# Designing an antibody Fv against RBM26

A site made mostly of loops, with charged and polar side chains around a single phenylalanine, poses a problem of compensation: each polar group that a binder takes out of water needs a new partner. The site considered here is on human RNA-binding protein 26 (RBM26). All structures and binding outcomes described are computed rather than measured.

Target sequence: TKLELRKVPPELNNISKLNEHFSRFGTLVNLQVAYNGDPEGALIQFATYEEAKKAISSTEAVLNNRFIKVYWHRE

Starting design: VH: QVQLQESGAGLVKPSETLSLTCGVAGGSFSGYYWSWIRQPPGKGLEWIGEIYHRGSTNYNPSLKSRVTISVDTSKSQFSLKLSSVTAADTAVYYCARLGYSYFPSWGYFDYWGQGTLVTVSS VL: DIQMTQSPSILSASVGDRVTITCRASQSISSWLAWYQQKPGKAPTLVIYDASSLESGVPSRFSGTESGTEFTLTISSLQPDDFATYYCQQYDSYPLTFGQGTKLEIK

Co-folded model of the target and the binder:
């Protein structure tokens, strides 16, 4: 249910911007910026797997930047 | 098999606006980014910009002040307007589709139109 | 901007030769590089994407490799249809940029 972002420009790596983009796919239960000490990293957690799957499968660029990378988070 | 076709005027006067349309057939328009790329005669390729089917755009900073890319999803078309043209804007203009690669890569062009020469001349 | 520098600018070769074309990025771009073939009067066509993945329908004599910021396109046994201009293109960041091209011509 968790997605990890990398290469997020620091000026866009904030809760308001990330919530605006990702809430279209479902209910967010956790959202962390600067994840794991990386100012370009973030963690996005949805309530369900299907919501997370919709988000990672979307062809629309995160924050209108196609070079922001989206990964399934490894536990 | 996706097919792209550029159309528009092949001759534009200096200081006026270059305007081209790309029609897309034989595949889905939705879910993709669509791009304009140009090539001056005998020279290399320059990326102009891109548009997502829902209308968001990204432009090459070198051209951003003069470029507008638009989309009409109902017609499976997208367009380029380049204002205030000079002789330096003479080029073959291509439309192209960005290929979607599973994780984490987008940005190469898998389908191209045949190209249309636009000449800027008085 | 990321600069892509191709070498050589012009390569003369004979049918049957093994040829290599090199593209160097001005900074790390991971594997986010494509190669295109362009014949006179025609649009470019995709040959290699993600540095080493062969596009569907492209002959297996084409291959791509990478080492650091240097990327190589290889044609193992050159055929008449392969004489063209080749471009590399990075897609690690905006703006998308192309190499200046390598013209492969018959000796």
């Amino acid at each position: 249910t968790k997605l990890e972002l990398r290469k997020v420009p620091p000026e866009l790596n904030n809760i308001s911007k990330l919530n605006e983009h990702f809430s279209r796919f479902g209910t967010l239960v956790n959202l962390q910026v600067a994840y794991n000490g990386d100012p370009e990293g973030a963690l996005i957690q949805f309530a369900t797997y299907e919501e997370a799957k919709k988000a990672i499968s979307s062809t629309e660029a995160v924050l209108n930047n196609r070079f922001i990378k989206v990964y399934w988070h490894r536990e | 098999q996706v097919q792209l076709q550029e159309s528009g005027a092949g001759l534009v006067k200096p200081s006026e606006t270059l305007s081209l349309t790309c029609g897309v057939a034989g595949g889905s328009f939705s879910g993709y980014y669509w791009s304009w790329i140009r090539q001056p005669p005998g020279k290399g390729l320059e990326w102009i910009g891109e548009i997502y089917h829902r209308g968001s755009t990204n432009y090459n900073p070198s051209l951003k002040s003069r470029v507008t890319i638009s989309v009409d999803t109902s017609k499976s078309q997208f367009s380029l307007k380049l204002s205030s043209v000079t002789a330096a804007d003479t080029a073959v203009y291509y439309c192209a589709r960005l290929g979607y690669s599973y994780f984490p890569s987008w940005g190469y062009f898998d389908y191209w139109g045949q190209g249309t020469l636009v000449t800027v001349s008085s | 901007d990321i600069q892509m520098t191709q070498s050589p600018s012009i390569l003369s070769a004979s049918v049957g030769d093994r040829v290599t074309i090199t593209c160097r990025a001005s900074q790390s771009i991971s594997s986010w590089l494509a190669w295109y073939q362009q014949k006179p009067g025609k649009a470019p066509t995709l040959v290699i994407y993600d540095a080493s993945s062969l596009e569907s329908g492209v002959p297996s004599r084409f291959s791509g490799t990478e080492s650091g910021t240097e990327f190589t396109l290889t044609i193992s046994s050159l055929q008449p249809d392969d004489f063209a201009t080749y471009y590399c293109q990075q897609y690690d960041s905006y703006p998308l940029t192309f190499g200046q091209g390598t013209k492969l011509e018959i000796k």

HC and LC denote the antibody's heavy and light chains, and numbering runs sequentially along each chain rather than following an antibody scheme.

## CDR-H2 and the light-chain loops

The first trial makes HC Arg54→Ser + LC Ser30→Tyr, in CDR-H2 and CDR-L1. The starting design cannot be placed reliably on the target, so the old contacts are unknown. The variant is predicted to underperform it. Its placement is also uncertain, leaving the loss unexplained.

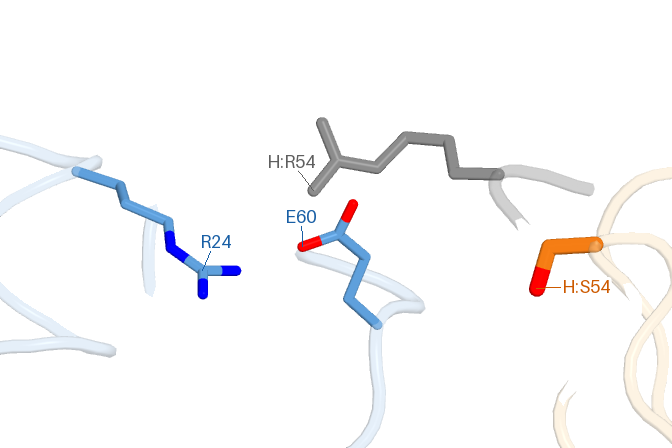
HC Arg54→Ser with target Arg24 and Glu60, showing the old side chain in gray, the new one in orange and target residues in blue. Only one of the repeated predictions is pictured each time, with dashes for its possible hydrogen bonds; the text counts only contacts that most of the models share.

The next trial pairs HC Arg54→Ser + LC Ser93→Arg, the latter in CDR-L3, again with no known prior contacts. Introduced into the starting design, the pair produces a gain in predicted binding and is carried forward. The complex now has a defined pose, in which LC Arg93 forms a salt bridge with target Glu40 and HC Ser54 makes no lasting contact. The charge pair plausibly anchors the antibody, although neither change is tested alone.

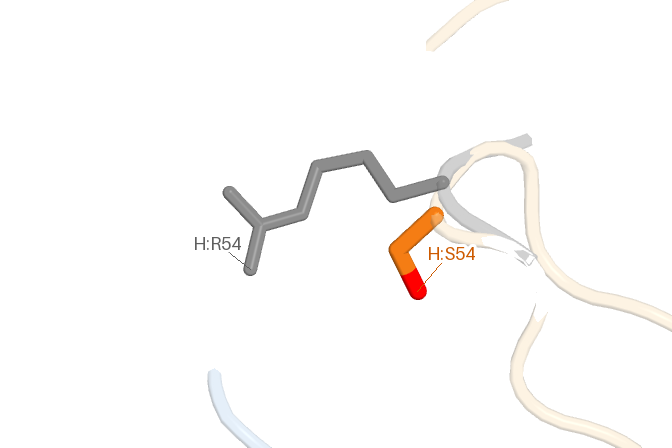
HC Arg54→Ser, with the old binder laid onto the new pose.

LC Gln27→Arg + LC Arg93→Ser puts arginine at a non-contacting CDR-L1 position and removes the partner of target Glu40. Modelled binding is weaker than that of the best design so far, and the pose becomes uncertain. An arginine elsewhere apparently cannot replace the one at LC position 93.

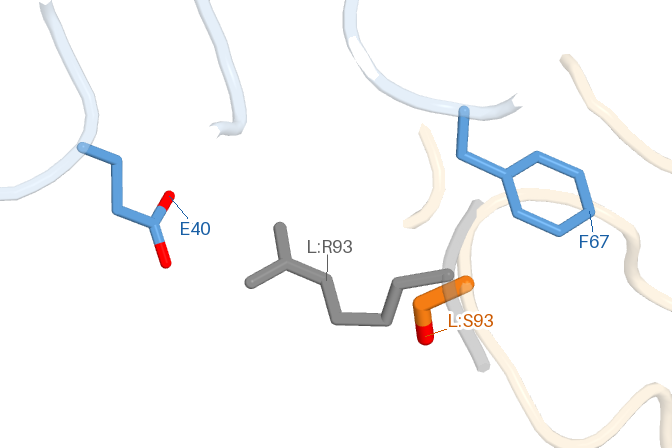
LC Arg93→Ser with target Glu40 and Phe67.

## CDR-H3 and the light-chain loops

HC Leu98→Gly removes a CDR-H3 side chain that only grazes target Arg66. By the model's reckoning, the variant is a stronger binder than the best design so far, and it is kept. HC Gly98 has no persistent contact in this structure, so the benefit may come from extra room or backbone freedom.

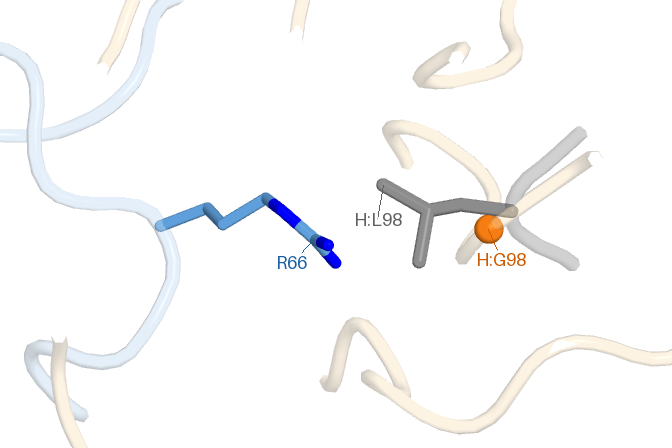
HC Leu98→Gly with target Arg66.

In HC Gly98→Leu + LC Ser31→Asp + LC Arg93→Ser, only the arginine starts in contact, pairing with target Glu40 while lying near the like charge of target Lys7. The set is predicted to underperform the best design so far by a wide margin, and no reliable pose remains. Undoing two retained changes is the likely cause, though the new CDR-L1 aspartate may contribute.

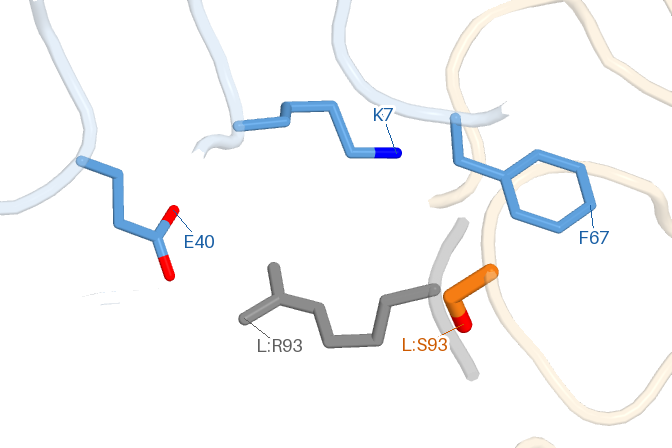
LC Arg93→Ser with target Lys7, Glu40 and Phe67.

HC Ser105→Glu replaces a CDR-H3 residue that brushes target Arg66 and Lys69. Introduced into the best design so far, it produces a gain in computed binding and is retained. The glutamate forms a salt bridge with target Lys69, suggesting that this basic patch suits a carboxylate better than a neutral hydroxyl.

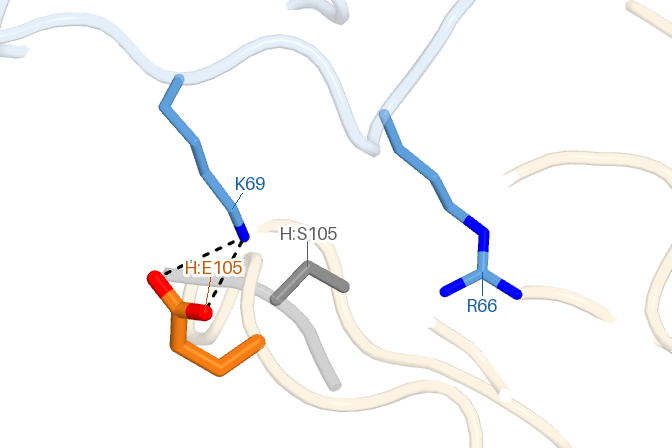
HC Ser105→Glu with target Arg66 and Lys69.

## CDR-H3 and CDR-H1

The next trial is HC Gly98→Ser + HC Phe103→Tyr + HC Trp106→Thr. At this stage the glycine and tryptophan both make backbone hydrogen bonds to target Arg66, while the phenylalanine has no stable partner. Predicted binding is on par with that of the best design so far, which stays in place. HC Ser98 hydrogen-bonds to target Arg66, HC Thr106 scarcely reaches it, and HC Pro104 settles against target Arg66 and Phe67. These gains and losses may cancel.

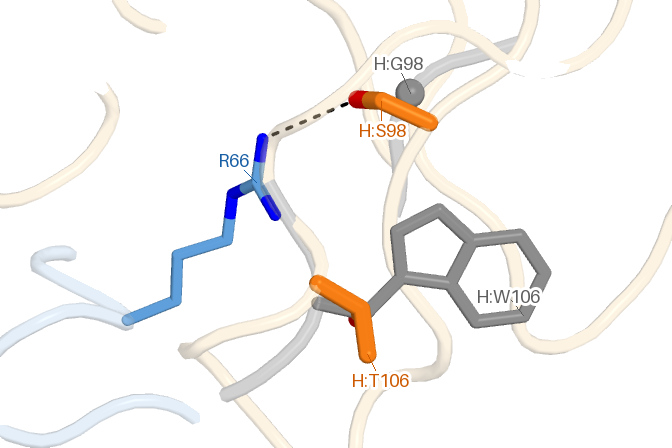
HC Gly98→Ser + HC Trp106→Thr with target Arg66.

HC Ser101→Tyr + HC Phe103→Tyr + HC Pro104→Thr alters the middle of CDR-H3, where the serine lightly touches target Thr59 and the proline skims target Arg66 and Lys69. The model rates this variant a weaker binder than the best design so far. HC Thr104 hydrogen-bonds to target Lys69, and HC Tyr101 and Tyr52 lie against target Thr59, while HC Tyr102 loses its hold there. The added contacts may not repay that loss or the loss of proline's rigidity.

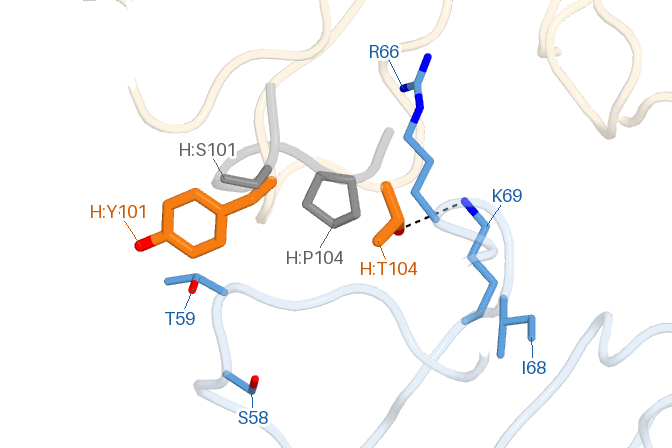
HC Pro104→Thr + HC Ser101→Tyr with target residues including Thr59, Arg66 and Lys69.

HC Gly31→Arg + HC Tyr108→Trp changes positions in CDR-H1 and CDR-H3 that have no consistent target contact. The pair is predicted to outperform the best design so far slightly, and both changes are kept. HC Arg31 hydrogen-bonds to target Thr59, while HC Trp108 remains unengaged. Arginine's reach may explain the gain, but an indirect effect of the tryptophan is also possible.

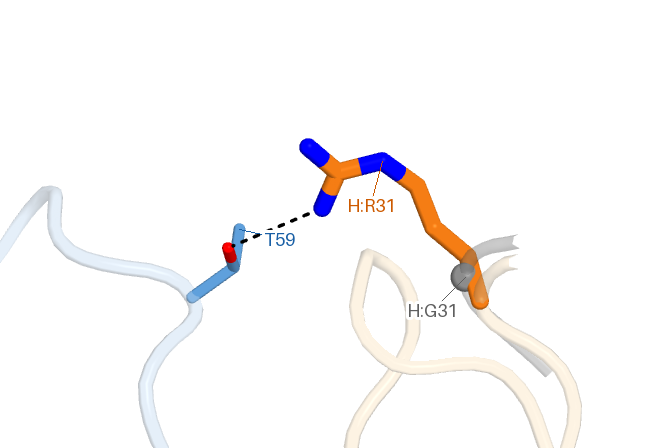
HC Gly31→Arg with target Thr59.

## CDR-H3 and CDR-H2

HC Ser54→Thr + HC Trp106→Thr replaces a non-contacting CDR-H2 serine and the tryptophan whose backbone bonds to target Arg66. In the best design so far, the pair produces a loss in predicted binding. HC Thr106 keeps the backbone bond, HC Gly98 loses its own to target Arg66, and HC Pro104 gains one. The loop seems to rearrange, but these contacts do not clearly explain the loss.

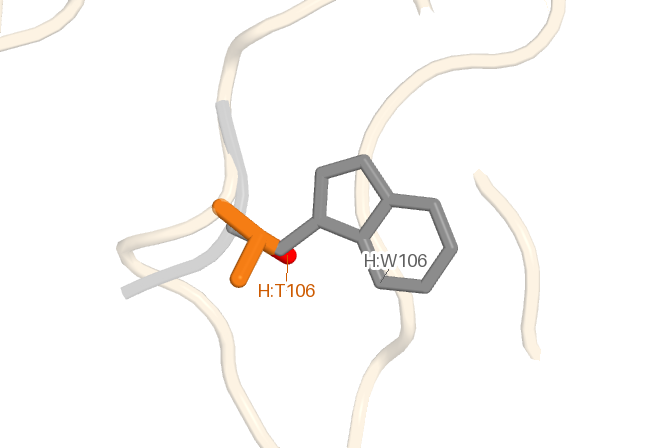
Close-up of HC Trp106→Thr.

HC Tyr100→Phe + HC Phe103→Tyr + HC Trp106→Thr combines the same tryptophan replacement with changes to two aromatic residues that lack target partners. Computed binding is weaker than that of the best design so far. HC Thr106 again keeps its bond to target Arg66 as HC Gly98 lets go, while HC Pro104 meets that arginine and LC Tyr91 meets target Phe67. The threonine is common to both losses, making it a suspect.

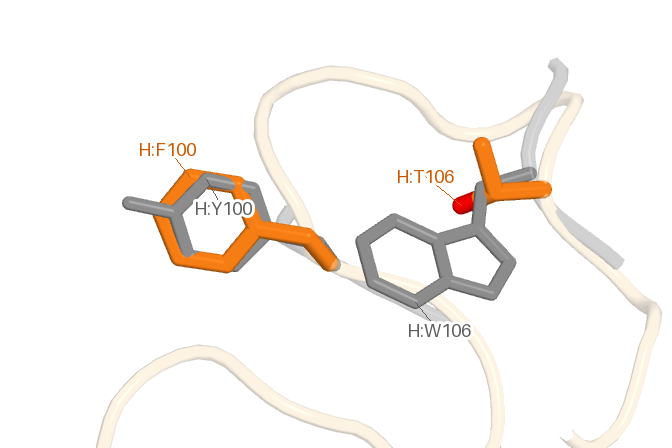
Close-up of HC Trp106→Thr + HC Tyr100→Phe.

HC Glu105→Asp shortens an acidic side chain that by now makes only glancing contact with target Lys69. By the model's reckoning, the variant is a slightly stronger binder than the best design so far, and it is adopted. Aspartate restores the salt bridge, perhaps because a shorter, less flexible side chain holds the charge in place.

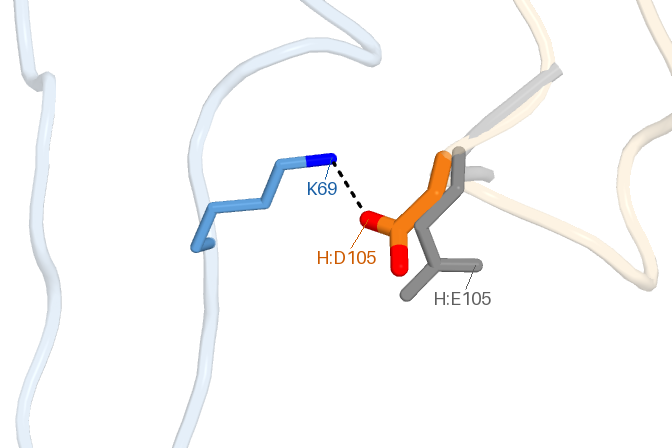
HC Glu105→Asp with target Lys69.

HC Phe103→Tyr + HC Pro104→Thr replaces the unengaged phenylalanine and a proline whose backbone now hydrogen-bonds to target Lys69. The pair is expected to underperform the best design so far. HC Thr104 keeps that bond and adds another to the lysine, and LC Tyr94 gains one to target Arg66. Proline's constraint on the loop may be worth more than these additions.

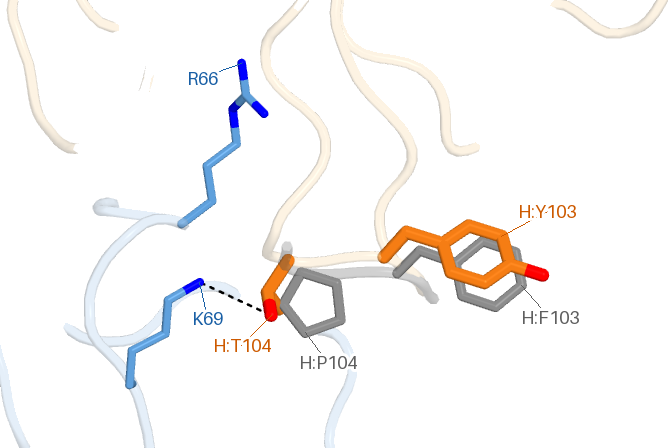
HC Pro104→Thr + HC Phe103→Tyr with target Arg66 and Lys69.

HC Ser56→Asn + HC Phe103→Tyr couples the same aromatic change with one at a CDR-H2 serine that just reaches target Asn64. The pair produces no net change in modelled binding and is not kept. HC Asn56 rests against target Asn64, apparently to little benefit, and HC Tyr103 finds no partner.

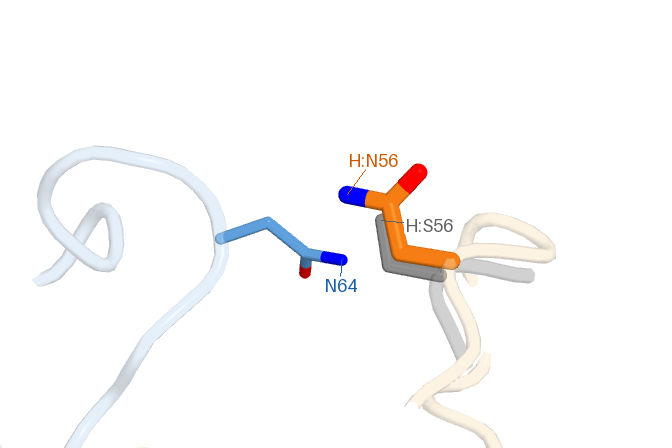
HC Ser56→Asn with target Asn64.

HC Trp106→Glu puts an acid in place of the residue that bonds through its backbone to target Arg66. Predicted binding is on par with that of the best design so far, which keeps its tryptophan. The glutamate hardly touches the arginine and forms no salt bridge, while HC Pro104 gains packing and a backbone bond there, possibly compensating. HC Gly98 loses its bond here too, so that loss alone is unlikely to explain the weaker predictions with HC Thr106.

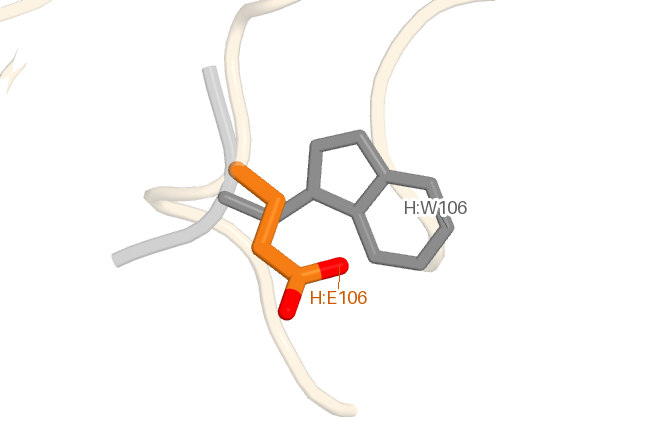
Close-up of HC Trp106→Glu.

HC Tyr100→Phe + HC Pro104→Thr changes a non-contacting tyrosine and the proline bonded to target Lys69. The model rates the variant a weaker binder than the best design so far. HC Phe100 remains unengaged and HC Thr104 preserves the backbone bond, so the cause may again lie in loop shape.

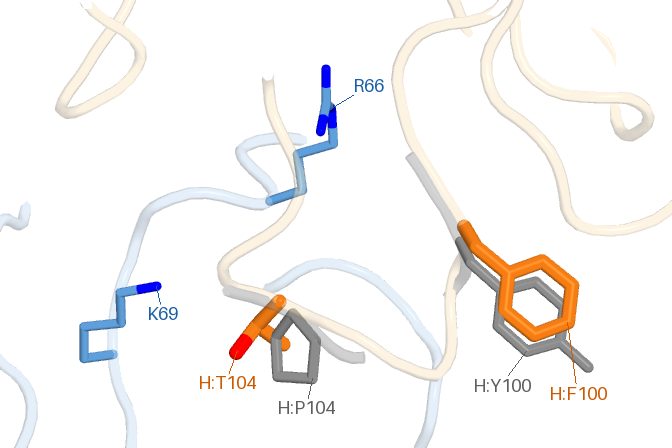
HC Pro104→Thr + HC Tyr100→Phe with target Arg66 and Lys69.

HC Tyr100→Phe + HC Phe103→Tyr moves a hydroxyl between two rings, neither in lasting contact with the target. The pair is predicted to roughly match the best design so far and is not retained. Neither new residue gains a contact. This tolerance points to HC Pro104→Thr as the likely liability when paired with either change.

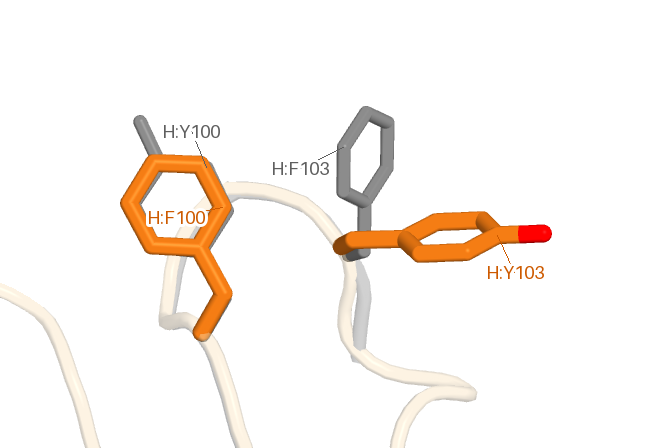
Close-up of HC Tyr100→Phe + HC Phe103→Tyr.

## The interface as a whole

The best design overall carries HC Gly31→Arg + HC Arg54→Ser + HC Leu98→Gly + HC Ser105→Asp + HC Tyr108→Trp + LC Ser93→Arg. Its predicted binding is far better than that of the starting design, and its interface is modelled with moderate confidence.

Final design: VH: QVQLQESGAGLVKPSETLSLTCGVAGGSFSRYYWSWIRQPPGKGLEWIGEIYHSGSTNYNPSLKSRVTISVDTSKSQFSLKLSSVTAADTAVYYCARGGYSYFPDWGWFDYWGQGTLVTVSS VL: DIQMTQSPSILSASVGDRVTITCRASQSISSWLAWYQQKPGKAPTLVIYDASSLESGVPSRFSGTESGTEFTLTISSLQPDDFATYYCQQYDRYPLTFGQGTKLEIK

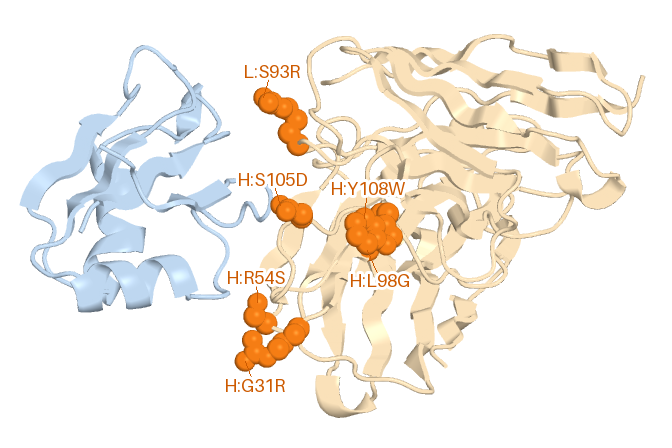
The final complex, with the target in pale blue, the binder in pale orange and side chains that differ from the start as orange spheres.

The predictions favor well-placed complementary charges: arginine at LC 93 for target Glu40, and an acid at HC 105 for target Lys69, with aspartate slightly ahead of glutamate. HC Glu50 and LC Asp92, neither of them varied, add salt bridges to target Arg66 and Lys7, respectively.

Packing also comes from unvaried residues, with LC Tyr91, Tyr94 and Leu96 around target Phe67, HC Tyr33 against target Arg66, and HC Tyr102 against target Thr59. HC Thr57 and Asn58 hydrogen-bond to target Asn64, and arginine at HC 31 may help modestly by reaching target Thr59.

In CDR-H3, whose backbone bonds to target Arg66 and Lys69, the predictions favor a small residue at HC 98 and proline at HC 104. They tolerate the aromatic exchanges at HC 100 and 103, and glutamate at HC 106. They argue against removing LC Arg93, against threonine at HC 104 even when it adds hydrogen bonds, and, less firmly, against threonine at HC 106.